The target is a polyferredoxin from Lactobacillus, possibly one domain of it: MIKYNPGSYSATAKGMSGEIKVDLTVDETAIKDMNVDVSGESIMFGKMAGPHLKDEILAKQSPDVDAITGATTTSKAVIEATKEALNQAKK
The starting design is a 66-residue minibinder: SPPLSPAAAQEARFIRRIAEKLEKSESPKKRALAAKVRRRLKHGDPEPVMRAFKRDYFRIEAELRQ

Predicted complex (target, then binder):
């Protein structure tokens, strides 16, 4: 089943200290590559949440993962930006 | 005890990932914190463990800046 228009898509959302950016590359059915830029976050837990949520989202092939309670604001921003970027791909 | 919910399981994986990073720290205090967190995670719910982890981590960070 075709889910996406193949291409690269980006979105941002506000994190704890800075802006979170998500870049996706999709084919017709899958997220093929993902980059999560959390460089604007100032504390380790937020900085670690980015790569962690990237791995969780890629494994699930969905942004519907839970926010990390130890990094809630950063987590929500990553999830929000991923949903927005995927929404661009589905249109 | 019952299995962890999906949210709790995800939190446990995150805590473990951070603890593994701290095990390699040059700070003995950070290495000790990592060991404590891993012991608590074996037998406790991830959310209280995460709260204590963050509190202790920031306390150590403040001490090291002095």
């Amino acid at each position: 089943m075709i889910k996406y228009n193949p291409g690269s898509y980006s979105a941002t959302a506000k994190g704890m200290s800075g802006e979170i950016k998500v870049d996706l590359t999709v084919d017709e059915t899958a997220i093929k590559d993902m980059n999560v830029d959390v460089s604007g976050e100032s504390i380790m837990f937020g900085k670690m949440a980015g790569p962690h949520l990237k791995d969780e989202i890629l494994a699930k092939q969905s942004p519907d993962v839970d926010a990390i309670t130890g990094a809630t604001t950063t987590s929500k921003a990553v999830i929000e930006a991923t949903k927005e970027a995927l929404n661009q791909a589905k249109k | 005890s019952p299995p962890l919910s999906p949210a709790a399981a995800q939190e446990a994986r995150f805590i473990r990932r951070i603890a593994e990073k701290l095990e390699k720290s040059e700070s003995p205090k950070k290495r000790a914190l990592a060991a404590k967190v891993r012991r608590r995670l074996k037998h406790g719910d991830p959310e209280p463990v995460m709260r204590a982890f963050k509190r202790d981590y920031f306390r150590i960070e403040a001490e090291l800046r002095q």
All structures and binding effects below are computed; none has been measured.

Problem: True or false: I18W, in helix 1, makes the starting design a weaker binder of the target.

Solution: True, predicted binding becomes much weaker, so the starting design remains the parent. Its I18 lies against the target's M44, F45 and M48. With W18 the model gives no pose reliable enough to read, so contacts cannot explain the drop. Tryptophan's bulk may be too much for a space that isoleucine fills.

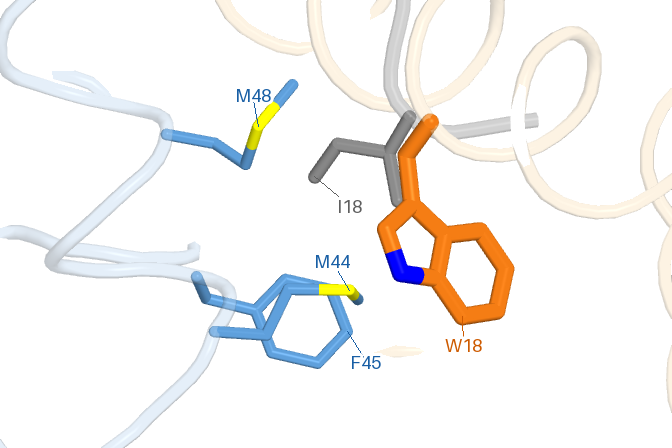
I18W laid onto the parent's pose, with the old side chain gray, the new one orange and the target's M44, F45 and M48 blue. Here and below, any dashes link polar atoms that lie close in one sampled model; the text goes by what most predictions agree on, which may be fewer bonds.

Problem: Is it true that I18V in helix 1, together with F58E in helix 3, would leave binding to the target unaffected?

Solution: No, binding is predicted to rise, and this design becomes the parent. V18 still touches the target's M44, F45 and M48. F58 had rested on the target's I43 and F45, whereas E58 makes no lasting contact, and L22 lets go of M44. Contacts are lost overall, so they do not explain the gain, nor can it be assigned to either substitution.

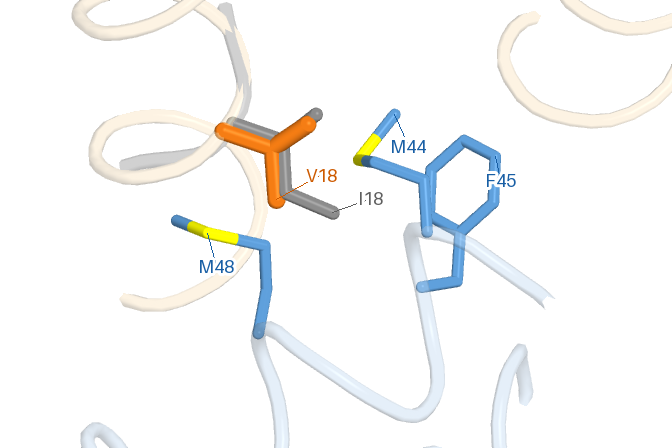
I18V beside the target's M44, F45 and M48.

Problem: Does the pair R17L (helix 1) and Y57F (helix 3) leave the binding affinity of the binder intact?

Solution: No, predicted affinity drops sharply, and the parent stays. R17 packs against the target's M48, P51 and H52 and forms a salt bridge with its D55; L17 keeps only M48. F57 still covers the target's M44 and F45, as Y57 did. The lost charge pairing at position 17 is a likely contributor, though the pair was tested together.

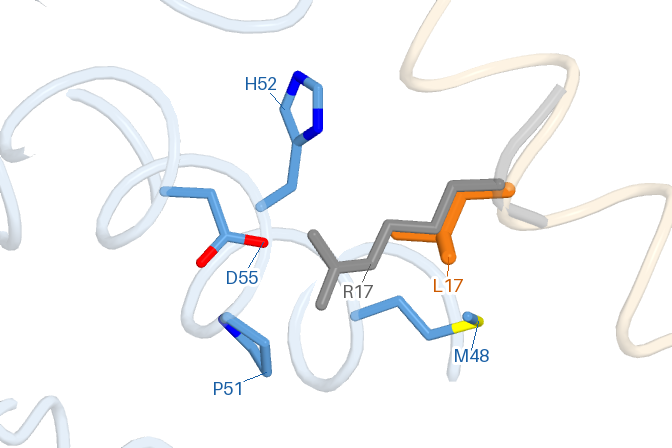
R17L near the target's M48, P51, H52 and D55.

Problem: True or false: R17E in helix 1, combined with F53K in helix 3, makes the binder a weaker binder of the target.

Solution: True, it becomes much weaker by prediction, and the parent is kept. In the parent, R17 pairs with the target's D55, and F53 lies on the target's F45. The new design has no dependable modelled pose. A plausible reason is that E17 would set a negative charge near D55, where a positive one had been, but the effect of F53K cannot be separated.

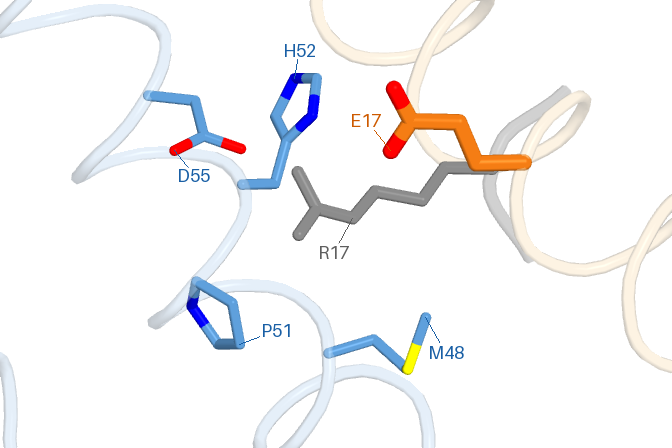
R17E laid onto the parent's pose, with the target's M48, P51, H52 and D55.

Problem: Is it true that Q10N, a shortening by one carbon in helix 1, would leave binding to the target unaffected?

Solution: No, binding is predicted to rise, and N10 is carried forward. Q10 packs on the target's E56 and D66 and hydrogen-bonds to the backbone of D66. N10 keeps that hydrogen bond and the contact with E56, gives up the packing on D66, and adds a hydrogen bond to the target's H52. Nearby, E11 also reaches I68. The new polar contact with H52 may account for the gain.

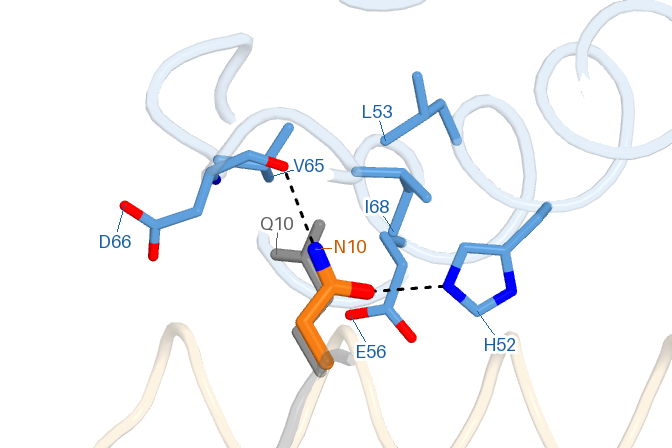
Q10N among the target's H52, L53, E56, V65, D66 and I68.

Problem: Does P48E, in helix 3, leave the binding affinity of the binder intact?

Solution: Yes, predicted affinity is essentially intact, and the parent, with P48, stays. Neither P48 nor E48 has a steady contact with the target, which fits a position that faces away from the interface.

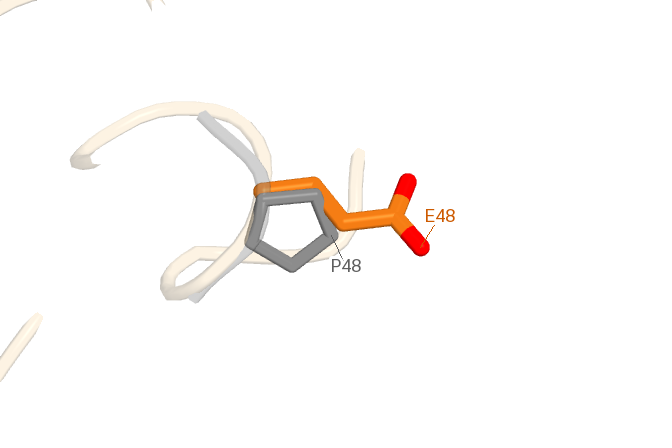
P48E, with no target residue close enough to be drawn.

Problem: True or false: the helix 1 pair E11I and V18N makes the binder a weaker binder of the target.

Solution: True, binding is predicted to weaken, and the parent stays. E11 hydrogen-bonds to the target's T69, through both side chain and backbone, and packs on T69 and I68; I11 keeps only a faint touch on I68. N18 holds M48 but loses M44 and F45. R17 also shifts towards the target's H52 and E56. The likely reason is a mismatch of polarity at both positions: a greasy side chain by a threonine, a polar one among hydrophobic residues. The shares are unknown.

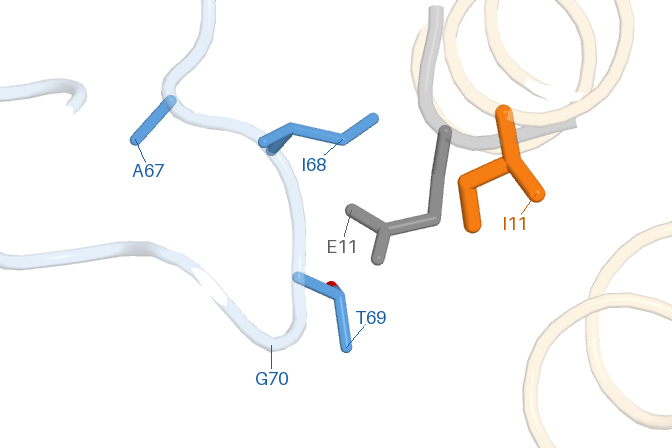
E11I near the target's A67, I68, T69 and G70.

Problem: Is it true that E11T and E20D in helix 1, H43R in helix 2 and I60V in helix 3 would together leave binding to the target unaffected?

Solution: No, binding is predicted to rise, and this design becomes the parent. T11 keeps E11's hydrogen bonds to the target's T69 and its packing there, but lets go of I68. Positions 20, 43 and 60 have no steady target contact before or after. The smaller, uncharged T11 evidently still suits T69, yet the contacts do not show where the gain comes from.

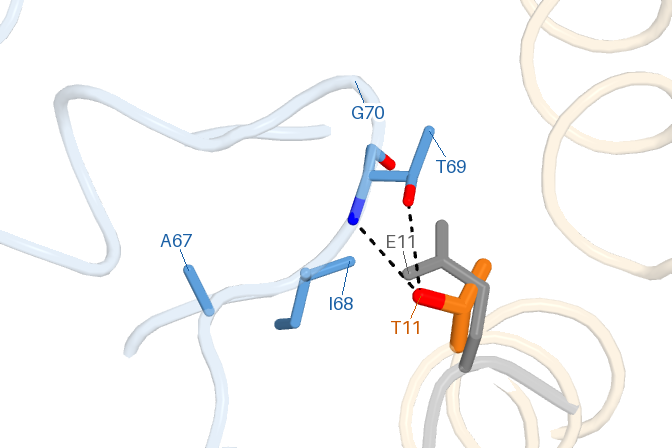
E11T near the target's A67, I68, T69 and G70.

Problem: Does R51G, in helix 3, leave the binding affinity of the binder intact?

Solution: Yes, predicted affinity hardly moves, and the parent keeps R51. The arginine rests on the target's T69, and glycine, with no side chain, reaches nothing. That contact seems to contribute little.

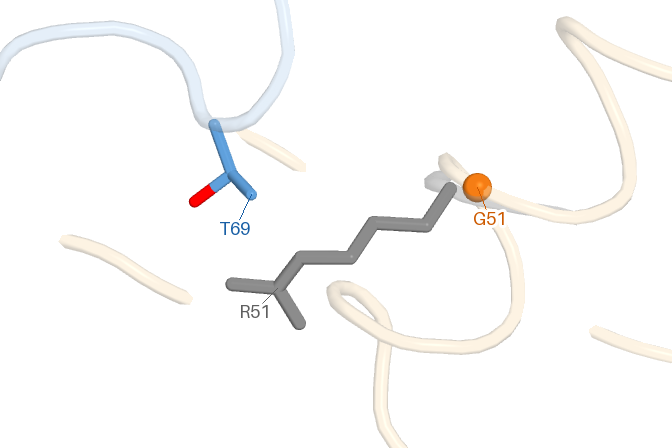
R51G beside the target's T69.

Problem: True or false: F14Y in helix 1, with Y57F in helix 3, makes the binder a weaker binder of the target.

Solution: True, it becomes much weaker by prediction, and the parent stays. F14 packs on the target's F45, M48, A49, H52 and I68. Y14 keeps all of these and even gains hydrogen bonds to the backbone of F45 and A49. F57 holds F45 but loses M44, as does V18. These modest losses hardly explain so large a drop, and the pair leaves the source open.

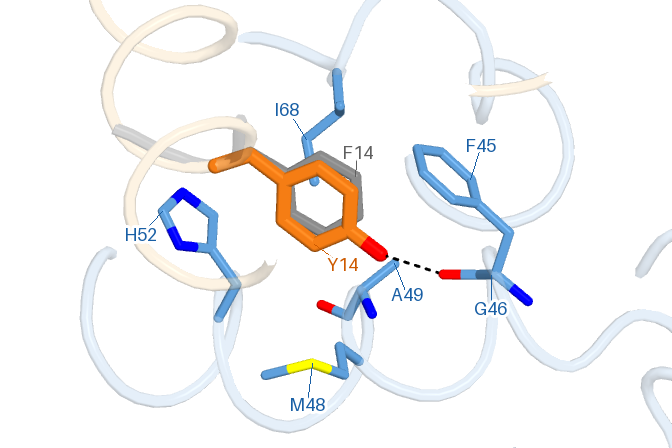
F14Y among the target's F45, G46, M48, A49, H52 and I68.

Problem: Is it true that N10E, R13L, V18G and K21Y, all in helix 1, would leave binding to the target unaffected?

Solution: No, binding is predicted to drop sharply, and the parent is retained. There, N10 hydrogen-bonds to the target's H52 and the backbone of D66, R13 forms a salt bridge with E56, V18 packs on M44, F45 and M48, and K21 lies on M48. The new design has no trustworthy modelled pose. Adding a negative charge at 10 and removing a positive one at 13, close to the target's acidic E56 and D66, may well hurt, but no single substitution can be blamed.

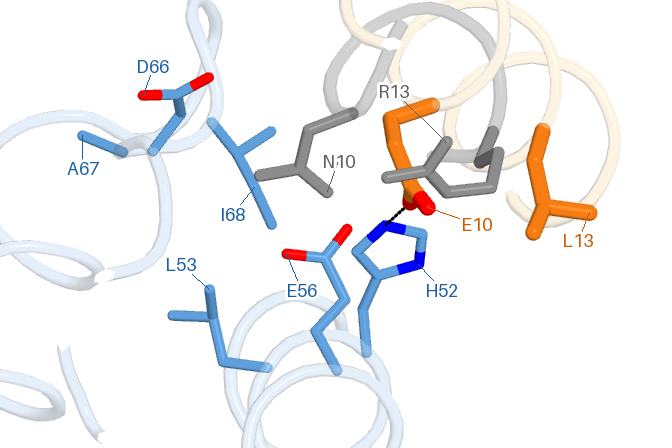
N10E and R13L near the target's H52, L53, E56, D66, A67 and I68.

Problem: Does N10F, alongside V18I, leave the binding affinity of the binder intact?

Solution: No, predicted affinity drops steeply, and the parent stays. F10 packs broadly, on the target's H52, L53, E56, D66 and I68, but N10's hydrogen bonds are gone. T11 also loses its hydrogen bonds to T69, and A7 its contact with D66. I18 touches the same residues as V18. A large aromatic ring may disturb this polar edge, though the two substitutions are not separated.

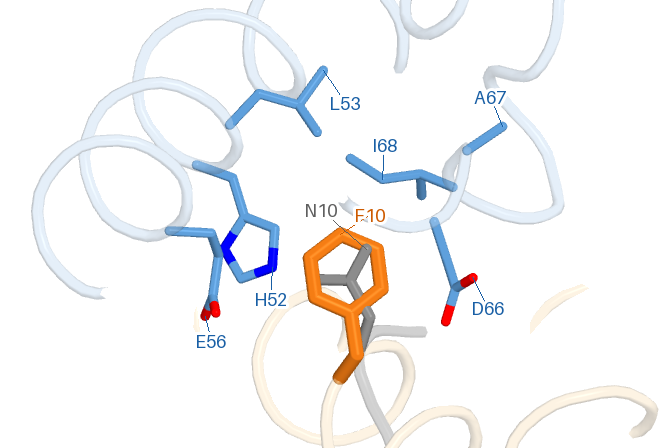
N10F among the target's H52, L53, E56, D66, A67 and I68.

Problem: True or false: V18S in helix 1, with E47G, F53Y and Y57F in helix 3, makes the binder a weaker binder of the target.

Solution: True, it is predicted to become much weaker, and the parent stays. S18 only grazes the target's M48, where V18 also covered M44 and F45. G47 gives up E47's contact with T69, while Y53 and F57 keep the contacts of the residues they replace. R17 trades its salt bridge with D55 for one with E56. Serine, small and polar, probably fills the hydrophobic patch poorly, but the other changes may matter too.

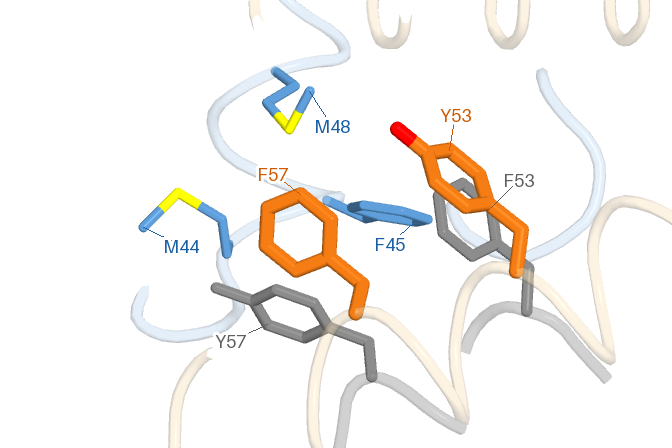
Y57F and F53Y near the target's M44, F45 and M48.

Problem: Is it true that F14Y in helix 1, with K54G in helix 3, would leave binding to the target unaffected?

Solution: No, binding is predicted to fall sharply, and the parent stays. Y14 keeps F14's packing and adds hydrogen bonds to the backbone of the target's F45 and A49. G54 loses K54's packing on G70 and hydrogen bond to its backbone, with only a light touch on F45 left. V18 also releases M44, and K21 releases M48. The loss of the lysine side chain may contribute, but the pair does not settle it.

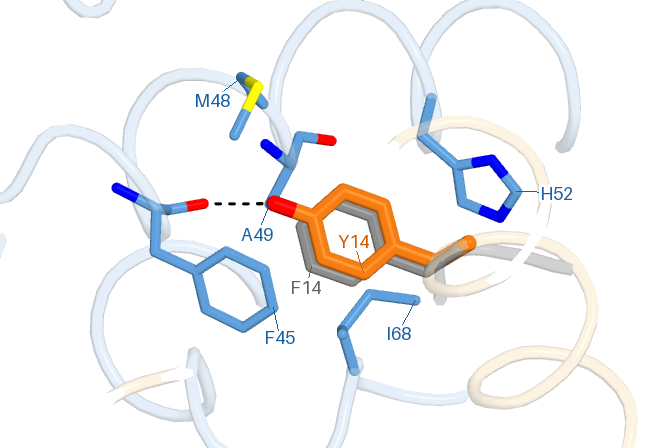
F14Y among the target's F45, M48, A49, H52 and I68.

Problem: Does F14L, together with K54R, leave the binding affinity of the binder intact?

Solution: No, predicted affinity drops greatly, and the parent stays. The model yields no pose worth interpreting, so the new contacts are unknown. Leucine is hydrophobic but lacks phenylalanine's flat ring, which may leave the space among the target's F45, M48, A49, H52 and I68 less well filled. K54R keeps the positive charge, but its own effect is not isolated.

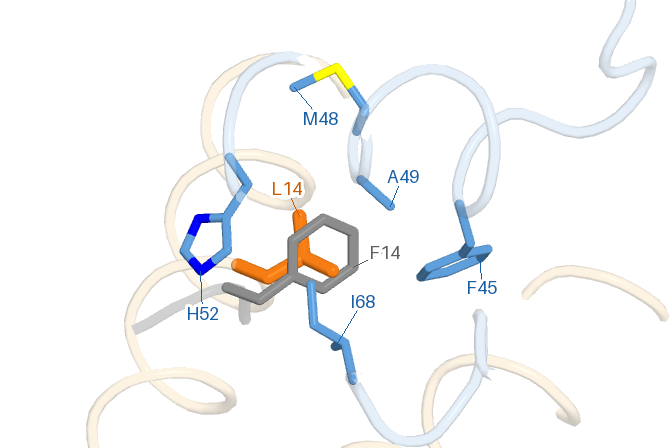
F14L among the target's F45, M48, A49, H52 and I68.

Problem: True or false: R13K, a swap of one positive charge for another in helix 1, makes the binder a weaker binder of the target.

Solution: True, and by a wide margin in the prediction, so R13 stays in the parent. K13 keeps the salt bridge with the target's E56 and even packs on H52. The listed contacts therefore do not explain the drop; they show only that keeping the charge is not enough here.

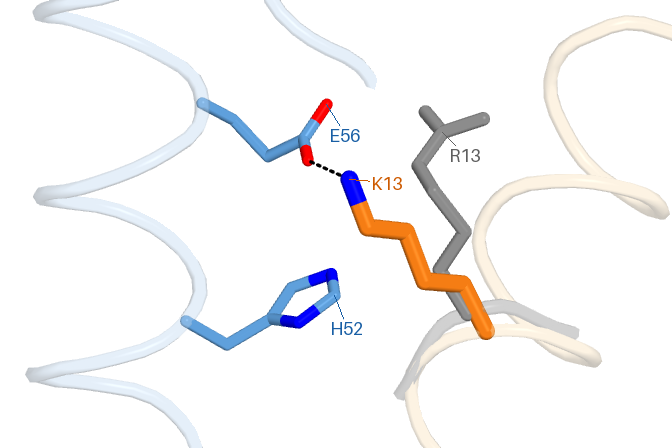
R13K beside the target's H52 and E56.

Problem: Is it true that A7V and T11D in helix 1, with R51E and Y57D in helix 3, would leave binding to the target unaffected?

Solution: No, binding is predicted to drop sharply, and the parent stays. V7 still packs on the target's D66, and D11 keeps T11's contacts with T69. E51 loses T69, and D57 barely grazes M44 where Y57 covered M44 and F45. Replacing an aromatic ring with a small charged group beside hydrophobic residues is a likely factor, but four substitutions arrive together.

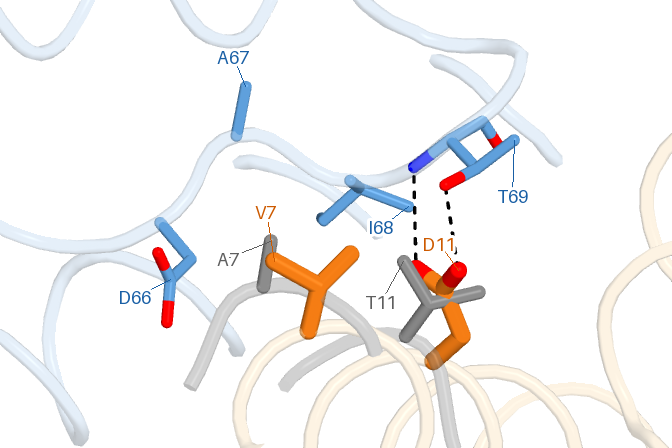
T11D and A7V near the target's D66, A67, I68 and T69.

Problem: Does F14Y, now on its own, leave the binding affinity of the binder intact?

Solution: No, predicted affinity drops greatly, and F14 stays. Y14 gains hydrogen bonds to the backbone of the target's F45 and A49 and still packs on M48, A49, H52 and I68, but not on F45. V18 loses M44 and F45 as well. The added hydroxyl probably fits poorly in this hydrophobic setting, at a cost the new hydrogen bonds do not repay.

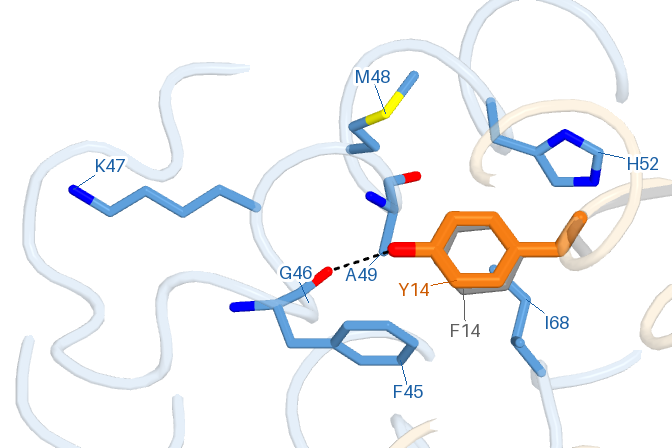
F14Y among the target's F45, G46, K47, M48, A49, H52 and I68.

Problem: True or false: E47H with K54A, both in helix 3, makes the binder a weaker binder of the target.

Solution: False; its predicted binding barely shifts, and the parent stays. H47 replaces E47's packing on the target's T69 with a hydrogen bond to it. A54 keeps F45 but loses K54's packing on G70 and hydrogen bond to its backbone. Either these contacts matter little, or one change offsets the other.

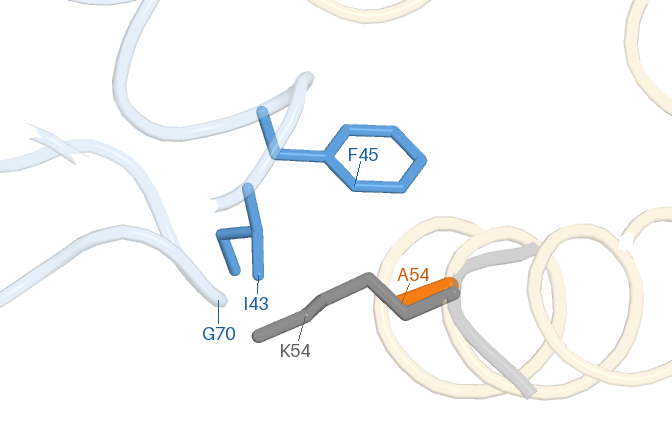
K54A near the target's I43, F45 and G70.

The best design overall is the one that brought in E11T, E20D, H43R and I60V on top of I18V, F58E and Q10N. It is predicted to bind far better than the starting design: SPPLSPAAANTARFIRRVADKLEKSESPKKRALAAKVRRRLKRGDPEPVMRAFKRDYERVEAELRQ

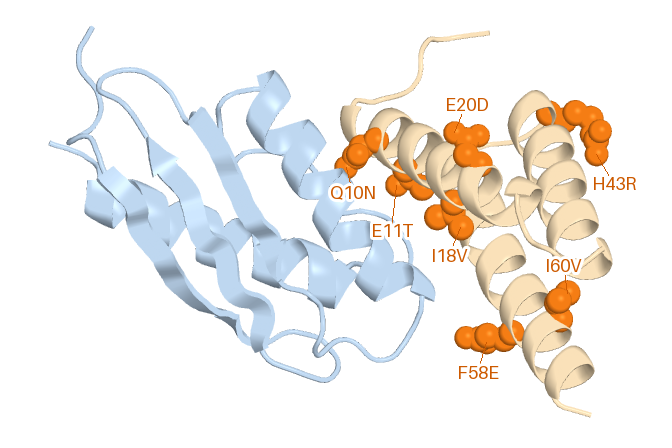
The whole final complex, with the target pale blue, the binder pale orange and the side chains that differ from the start as orange spheres.

What does this target want from a binder? The predictions favor a helix 1 that carries most of the interface. At its center they favor phenylalanine at 14, against the target's F45, M48, A49, H52 and I68; tyrosine alone is costly there, and leucine fails in company with K54R. At 18 they favor a compact, branched hydrophobic side chain facing M44, F45 and M48. Tryptophan alone is costly, and designs with asparagine, serine or glycine there all fall. Whether valine truly beats isoleucine is not isolated.

Around that core, the predictions favor arginine at 13, near E56, where even lysine does badly, and arginine at 17, near D55, where leucine and glutamate both appear in much weaker designs. At 10 they favor asparagine, a short polar side chain that reaches H52 and D66. At 11, a polar side chain that can hydrogen-bond to T69 looks suitable, with threonine present in the best design.

Helix 3 is more forgiving in places. Position 48 tolerates a change, 51 tolerates glycine, and 47 and 54 tolerate E47H and K54A as a pair. Tyrosine at 57 is the cautious choice: every design that replaces it falls, though never with that change alone. What the predictions advise against is oversized side chains at 18, polar ones in the hydrophobic center, and giving up the arginines that face the target's acidic residues.